# Antibody Fv designs against an Acinetobacter TonB family protein

An arginine, long and positively charged, sat on a β-strand of the target, a TonB family protein from Acinetobacter (possibly a single domain of it). Hydrophobic and acidic side chains lay nearby.

Target sequence: QWSRSPRLTVSPKDLQGEARSVVVLIEAEEKGKITNVRVTRSSGIPSLDDKVVRAVRSAKVKPYMENGVAYPSIAEQPCEVTP

Starting antibody Fv: VH: EVQLQESGPSLVKPSQTLSLTCSVTGDKRIILFISWIRKFPGNKLEYMGYIIPNNKKYYHPSLKSRISITRDTSKNQHYLQLSSVTTEDTATYYCANLLLDYWGEGTLVTVSA VL: DIVLTQSPATLSVTPGDSVSLSCRASQSYTLQVHWYQQKSHESPRLLIKYTSQRESGIPSRFSGSGSGTDFTLSINSVETEDFGMYFCQQFYYLPYTFGGGTKLEIK

Predicted complex (target, then binder):
């Protein structure tokens, strides 16, 4: 879950005319700040992977809460990118 | 303080399953995110895979058909199983946290008839 | 897979010398590398993370630099406790990979 969604600007050229998918592993602090992003499944286009990672790093996730206490989180996140 | 310690047999016969345990203590934000790494003779390191919360896992593609990484959070233990071993699986096996800044002591496993 | 090639394989020096260890990546994707030291019979020890950030407790004689495909670990005035293996490692794309290592040994 995002508390601030990734913002990504891509051109049709960046996508080579097709919708693309990147799967990332996201690490976040208790308050939802993203501290690390790694690619677990490449889009097949390295420059797009980089753009997705940068966009995700500037986003925030909703804190994981358990009994009113926030915890750090790690999650896999599919990211779809369309023209 | 985070501590990790590998345990298990030091000798395994070819075709058997290598089974190791990583016992962990410390910060839950670290010890629930565990990696397995091995170091072959000749100093080659291989990242084998990880386990993170919600039983999500990654396995190195070359090992995917033979590897299983699991855990029991009530015992603070993580487990590595590698089936159908050969002498090429002889290595020192380490558990570490996901970020690889805390490492166990390592355990040498020799695969020999 | 991203291949990390370390050179030289062995570096023989006298204590007090300053040295540089090279790590070259097969691809250049905003890559960062981490550096580990491993002495005989010990586990790897993280020295440098994210190319240039020294881990807490690591002496200031260790430093890292680089960008693109070329990364360097520098040791200013090698001390006797510095001899051992050094590995670079990337955490950007799975599978995570290590370099083949550089052995730092006494001349």
């Amino acid at each position: 879950q995002w508390s601030r969604s990734p913002r990504l600007t891509v051109s049709p050229k960046d996508l080579q005319g097709e919708a693309r998918s990147v799967v990332v592993l996201i690490e976040a602090e208790e308050k939802g700040k993203i501290t690390n992003v790694r690619v677990t499944r490449s889009s097949g286009i390295p420059s797009l992977d980089d753009k997705v990672v940068r966009a995700v790093r500037s986003a925030k996730v909703k804190p994981y809460m358990e009994n009113g206490v926030a915890y750090p989180s790690i999650a896999e996140q599919p990211c779809e990118v369309t023209p | 303080e985070v501590q990790l310690q590998e345990s298990g047999p030091s000798l395994v016969k070819p075709s058997q399953t290598l089974s190791l345990t990583c016992s962990v203590t410390g910060d839950k934000r670290i010890i629930l995110f565990i990696s397995w790494i091995r170091k072959f003779p000749g100093n080659k390191l291989e990242y084998m895979g990880y386990i993170i919360p919600n039983n999500k896992k990654y396995y190195h593609p070359s090992l995917k058909s033979r590897i299983s990484i699991t855990r029991d959070t009530s015992k603070n233990q993580h487990y590595l199983q590698l089936s159908s071993v050969t002498t090429e699986d002889t290595a020192t096996y380490y558990c570490a946290n996901l970020l690889l800044d805390y490492w166990g002591e390592g355990t040498l496993v020799t695969v020999s008839a | 897979d991203i291949v990390l090639t370390q050179s030289p394989a062995t570096l023989s020096v006298t204590p007090g010398d300053s040295v540089s260890l090279s790590c070259r990546a097969s691809q250049s994707y905003t890559l960062q590398v981490h550096w580990y030291q491993q002495k005989s019979h010990e586990s790897p020890r993280l020295l440098i993370k994210y190319t240039s950030q020294r881990e807490s407790g690591i002496p200031s004689r260790f430093s890292g630099s680089g960008s693109g495909t070329d990364f360097t670990l520098s040791i200013n005035s090698v001390e006797t406790e510095d001899f051992g293996m050094y590995f670079c490692q990337q955490f950007y794309y799975l599978p995570y990979t290590f370099g083949g290592g550089t052995k730092l040994e006494i001349k």

All structures and outcomes here were computed, and none was confirmed by experiment. Each design was compared with the parent, the best design up to that point. Antibody residues are marked heavy or light and numbered sequentially along each chain; all other residues are the target's.

## Design 1

Heavy Arg29→Lys / heavy Ile52→Arg / light Tyr29→Phe altered CDRs H1, H2 and L1 of the starting antibody, which had no reliable placement on the target. Predicted affinity was lower. The variant had none either, so no contact could explain the drop.

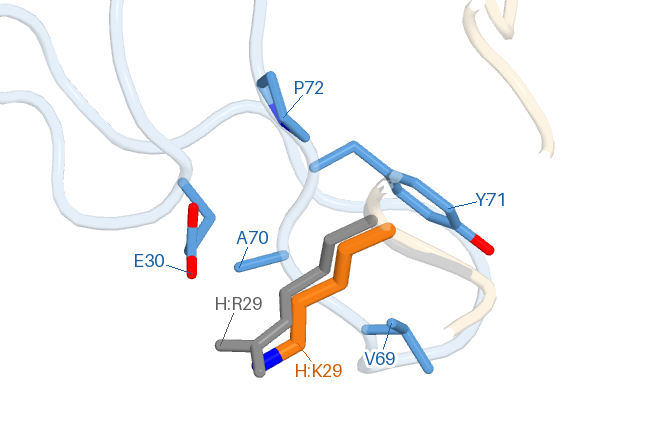
Heavy Arg29→Lys near Glu30, Tyr71 and Pro72, with the old side chain gray (overlaid on the new pose), the new one orange and target residues blue. Here and below, any dashes link polar atoms that lie close in one sampled model; the text counts only contacts that most of the models share.

## Design 2

Heavy Leu98→Glu / light Thr30→Gly / light Tyr93→Gln changed three more residues without established contacts. The modelled interaction got weaker. Binding geometry stayed uncertain, leaving the cause unknown.

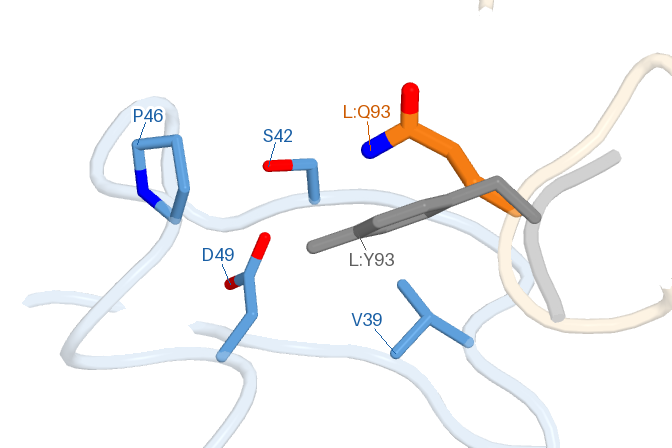
Light Tyr93→Gln with Val39, Ser42, Pro46 and Asp49.

## Design 3

Light Phe91→Asp / light Leu94→Thr made two hydrophobic CDR-L3 residues polar; neither had a known partner. The modelled interface improved greatly, and this became the parent. A defined pose emerged, with light Asp91 forming a salt bridge to Arg38 and light Thr94 brushing Val39 and Thr40. The charge pair plausibly anchored the loop, though neither replacement was tested alone.

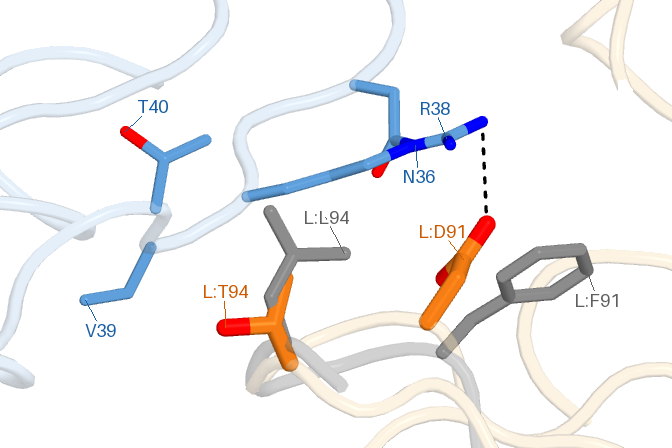
Light Phe91→Asp / light Leu94→Thr with Arg38, Val39 and Thr40.

## Design 4

In heavy Tyr50→Phe / light Thr30→Ser / light Tyr50→Asp, the old residues had respectively rested on Leu25, hydrogen-bonded to Asp50, and met Asn36 and the Thr35 backbone. Predicted affinity was essentially unchanged, and the parent stayed. Light Ser30 kept a bond to Asp50, while the other two only grazed their partners. New packing by heavy Ile52 and heavy Tyr58 may have compensated.

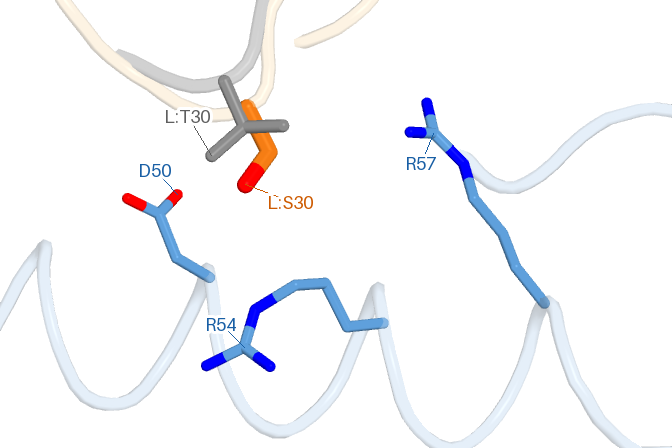
Light Thr30→Ser with Asp50, Arg54 and Arg57.

## Design 5

Heavy Ile52→Trp / light Asp91→Asn / light Tyr92→Trp replaced a contact with Ile74, the Arg38 salt bridge, and a tyrosine touching Val39, Asp50 and Val53. The modelled interface deteriorated sharply. No dependable pose remained, perhaps because asparagine lacked the charge or the tryptophans were too bulky.

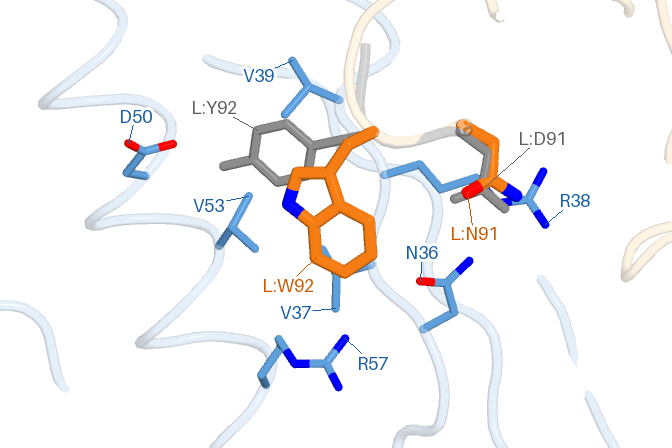
Light Tyr92→Trp / light Asp91→Asn, overlaid on the parent's pose, with Arg38, Val39, Asp50 and Val53.

## Design 6

Heavy Leu99→Phe / light Tyr93→Trp enlarged a leucine lying against Glu27 and a tyrosine that packed on Val39 and hydrogen-bonded to Asp49. The result was a weaker modelled interaction. Heavy Phe99 reached Asn36 and Arg38 as well, but light Trp93 lost Asp49 and light Tyr92 left Val53. Added surface apparently did not repay those losses.

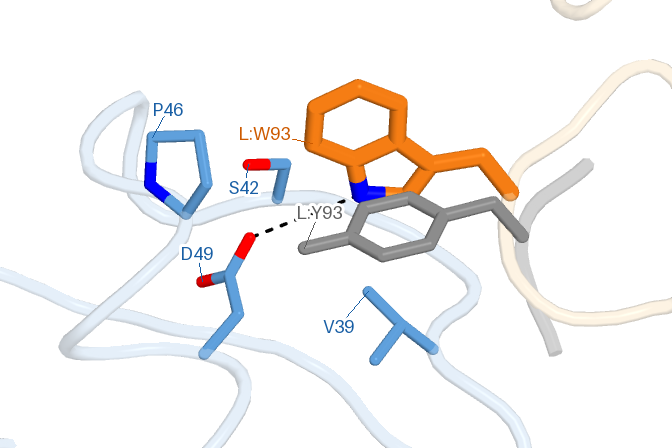
Light Tyr93→Trp with Val39, Ser42 and Asp49.

## Design 7

Light Tyr92→Trp was made alone. The tyrosine had paired backbones with Val39, packed on Val39 and Val53, and hydrogen-bonded to Asp50. Predicted affinity was lower. This one replacement made the pose uncertain, suggesting that the spot suited tyrosine's size and hydroxyl.

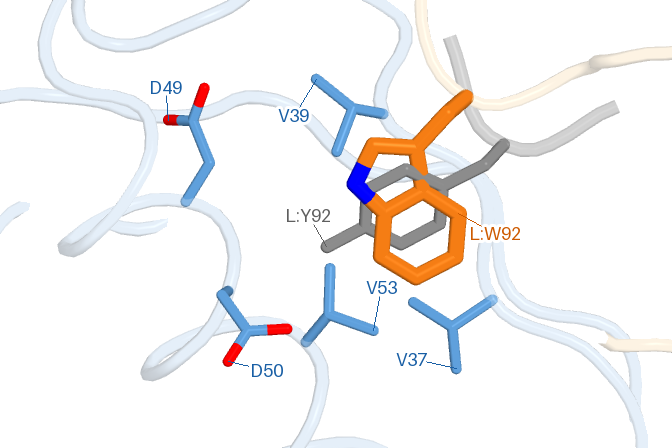
Light Tyr92→Trp with Val39, Asp50 and Val53.

## Design 8

Heavy Tyr50→Glu / heavy Lys56→His / light Tyr29→Asp changed residues that had respectively covered Leu25, formed a salt bridge with Glu76 and touched Pro46. The modelled interface deteriorated. Heavy Glu50 gained a salt bridge to Arg38, heavy His56 hydrogen-bonded to Glu76, and light Asp29 had no lasting partner. A second acid at Arg38 seemingly could not offset the lost packing and charge pair.

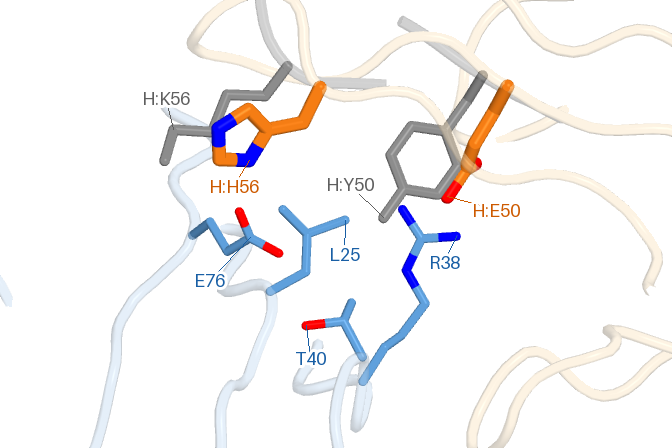
Heavy Tyr50→Glu / heavy Lys56→His with Leu25, Arg38 and Glu76.

## Design 9

Heavy Arg29→Ser / heavy Tyr50→Arg / light Thr30→Ile replaced the partners of Tyr71, Leu25 and Asp50, respectively. The modelled interaction became much weaker. The antibody could no longer be placed reliably. A positive charge near Arg38 and the lost hydrogen bond to Asp50 were both possible causes.

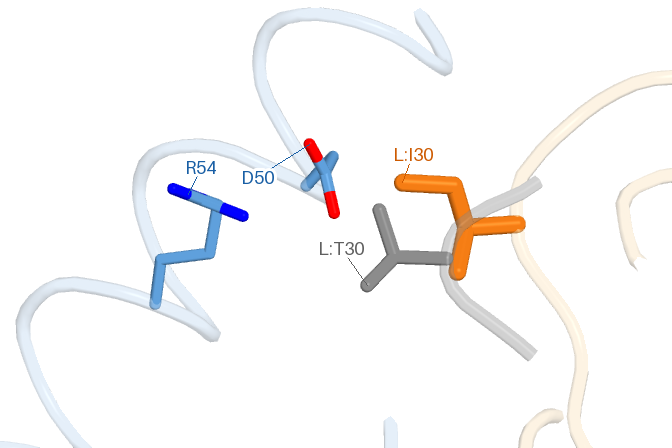
Light Thr30→Ile with Asp50 and Arg54.

## Design 10

Heavy Tyr50→Thr / heavy Ile52→Thr / light Asp91→Glu shrank the residues on Leu25 and Ile74 and lengthened the acid at Arg38. Predicted affinity was far lower. The pose was lost despite the retained charge, so either the acid's reach or the hydrophobic cover may have mattered.

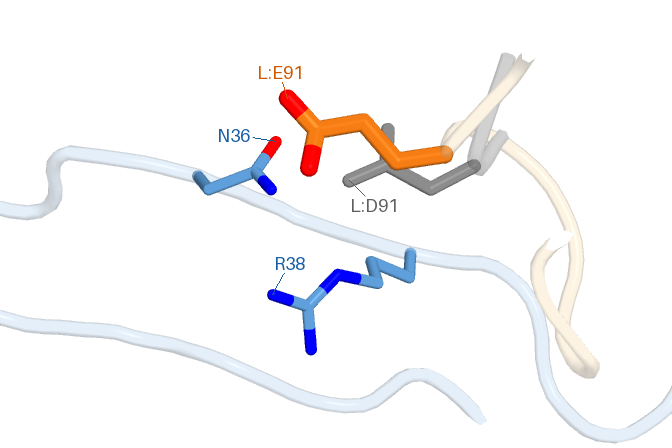
Light Asp91→Glu with Asn36 and Arg38.

## Design 11

Light Tyr96→Phe removed only the hydroxyl from a CDR-L3 ring lying against Arg38. The modelled interface improved markedly, giving a new parent. The ring stayed on Arg38, while heavy Phe33 gained Leu25 and Arg38 and heavy Leu32 reached Ser73. Three polar contacts disappeared, including the Glu76 salt bridge. Dropping the hydroxyl probably allowed snugger hydrophobic packing around the arginine.

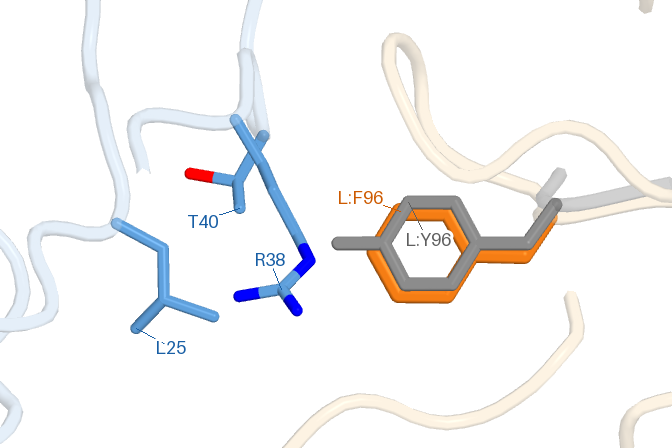
Light Tyr96→Phe with Leu25, Arg38 and Thr40.

## Design 12

Heavy Phe33→Lys / heavy Lys56→Glu / light Thr30→Met altered a ring spanning Leu25, Arg38 and Ile74, a lysine grazing Glu76, and a hydrogen-bond partner of Asp50. The modelled interaction weakened. Heavy Lys33 kept only Ile74, heavy Glu56 sat close to Glu76, and light Met30 traded the bond for packing. Lost aromatic contact and like-charge repulsion were likely contributors.

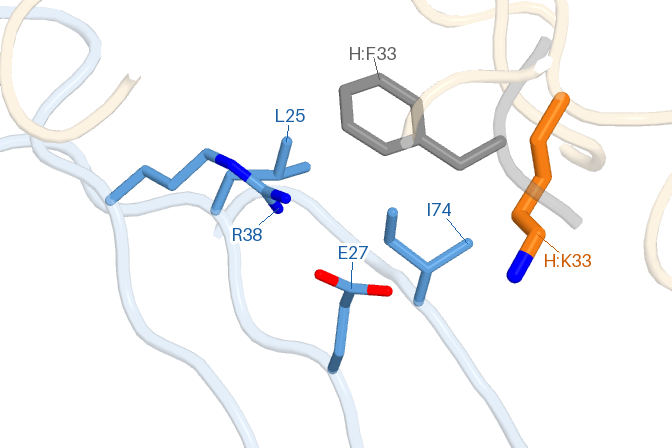
Heavy Phe33→Lys with Leu25, Arg38 and Ile74.

## Design 13

Heavy Arg29→Leu changed a single CDR-H1 residue that had leaned on Tyr71. Predicted affinity came out lower. Leucine found no steady contact, and neighbouring heavy Leu32 lost Pro72 and Ser73. Arginine's reach appeared to hold this loop against the target.

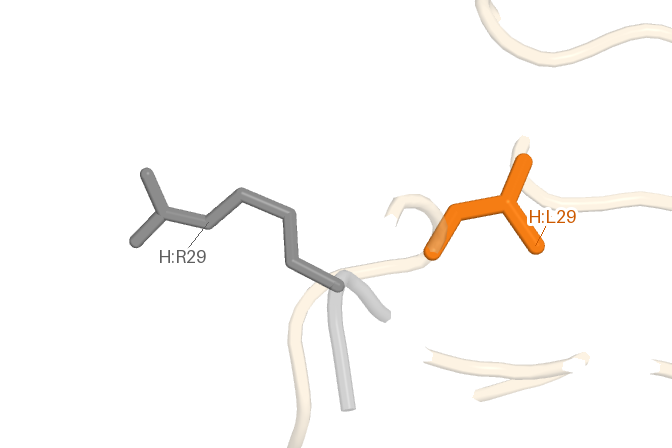
Heavy Arg29→Leu, with the old binder overlaid on the new pose and no target residue near enough to draw.

## Design 14

Heavy Phe33→Val / heavy Ile52→Phe / light Thr94→Ile replaced two residues covering Leu25 and Ile74, and a threonine bonded to the backbones of Val39 and Thr40. The modelled interface deteriorated severely. The pose shifted, heavy Val33 lost steady contact, and heavy Phe52 missed Leu25. Light Ile94 kept the Val39 pairing but had no hydroxyl for Thr40. Uncovering Leu25 probably contributed.

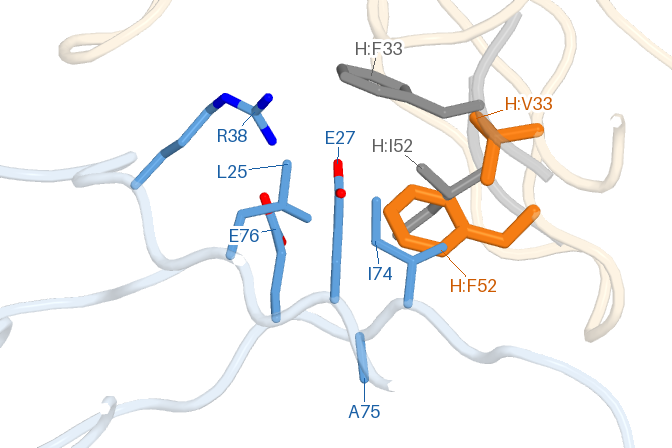
Heavy Ile52→Phe / heavy Phe33→Val with Leu25, Arg38, Ile74 and Ala75.

## Design 15

Heavy Phe33→Asp / light Asp91→Gly changed two partners of Arg38, a ring and an acid. A far weaker modelled interaction followed. Heavy Asp33 touched only Ile74, and light Gly91 scarcely met Arg38. The relocated acid formed no salt bridge, suggesting that placement mattered as well as charge.

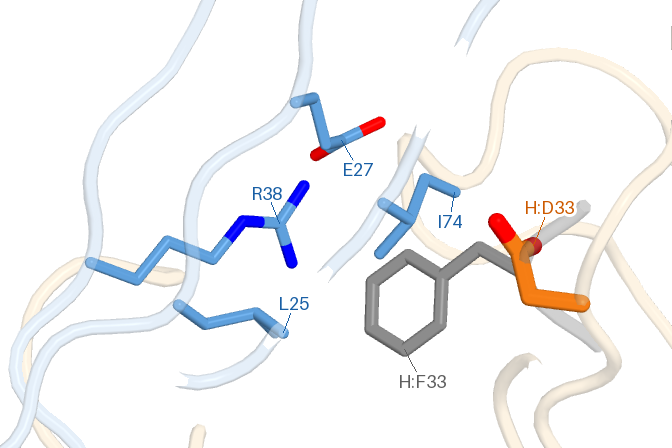
Heavy Phe33→Asp with Leu25, Arg38 and Ile74.

## Design 16

Heavy Leu98→Phe / heavy Leu99→His / light Tyr29→Val replaced underused residues: heavy Leu99 skimmed Asn36 and Arg38, and the others had no steady contact. Predicted affinity was higher, and the replacements were kept. In a shifted pose, heavy Phe98 packed on Leu25, Arg38 and Ile74, taking over part of heavy Phe33's role. Heavy His99 hydrogen-bonded to Glu27, while light Val29 stayed unengaged. The two CDR-H3 contacts plausibly explained the gain, though neither was isolated.

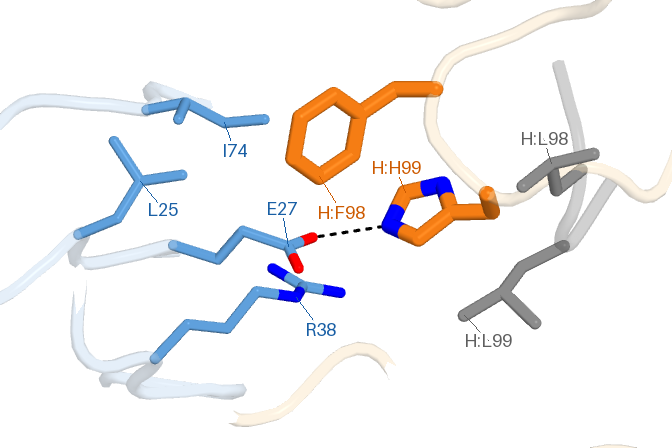
Heavy Leu98→Phe / heavy Leu99→His with Leu25, Glu27, Arg38 and Ile74, the old binder overlaid on the new pose.

## What the predictions favored

Design 16, which also carried the replacements from designs 3 and 11, was the best overall. It had a confidently modelled interface and far higher predicted affinity than the start.

Final sequence: VH: EVQLQESGPSLVKPSQTLSLTCSVTGDKRIILFISWIRKFPGNKLEYMGYIIPNNKKYYHPSLKSRISITRDTSKNQHYLQLSSVTTEDTATYYCANFHLDYWGEGTLVTVSA VL: DIVLTQSPATLSVTPGDSVSLSCRASQSVTLQVHWYQQKSHESPRLLIKYTSQRESGIPSRFSGSGSGTDFTLSINSVETEDFGMYFCQQDYYTPFTFGGGTKLEIK

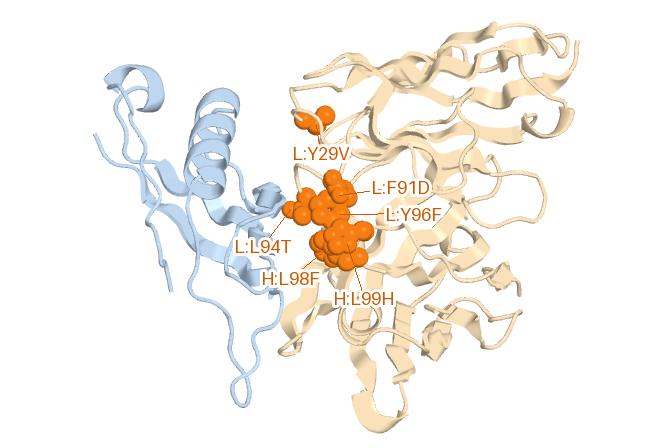
The final complex, with the target pale blue, the binder pale orange and side chains differing from the start as orange spheres.

The predictions favored surrounding Arg38 with a short acid at light 91 and phenylalanines at light 96 and heavy 98. The rest of CDR-L3 gripped the same strand: light Tyr92 and light Thr94 paired backbones with Val39, while light Tyr92 and light Tyr93 hydrogen-bonded to Asp50 and Asp49.

The Leu25 and Ile74 patch suited hydrophobic cover from heavy Phe33, Tyr50, Ile52 and Phe98. At the edges, the best model had a long arginine at heavy 29 on Tyr71 and Pro72, and hydrogen-bonding side chains at heavy 99 for Glu27 and light 32 for Asn36.

Single replacements argued against tryptophan at light 92, leucine at heavy 29 and a ring hydroxyl at light 96. Combined replacements argued, less directly, against altering light Asp91, putting small or charged residues at heavy 33 or 50, and placing an acid beside Glu76.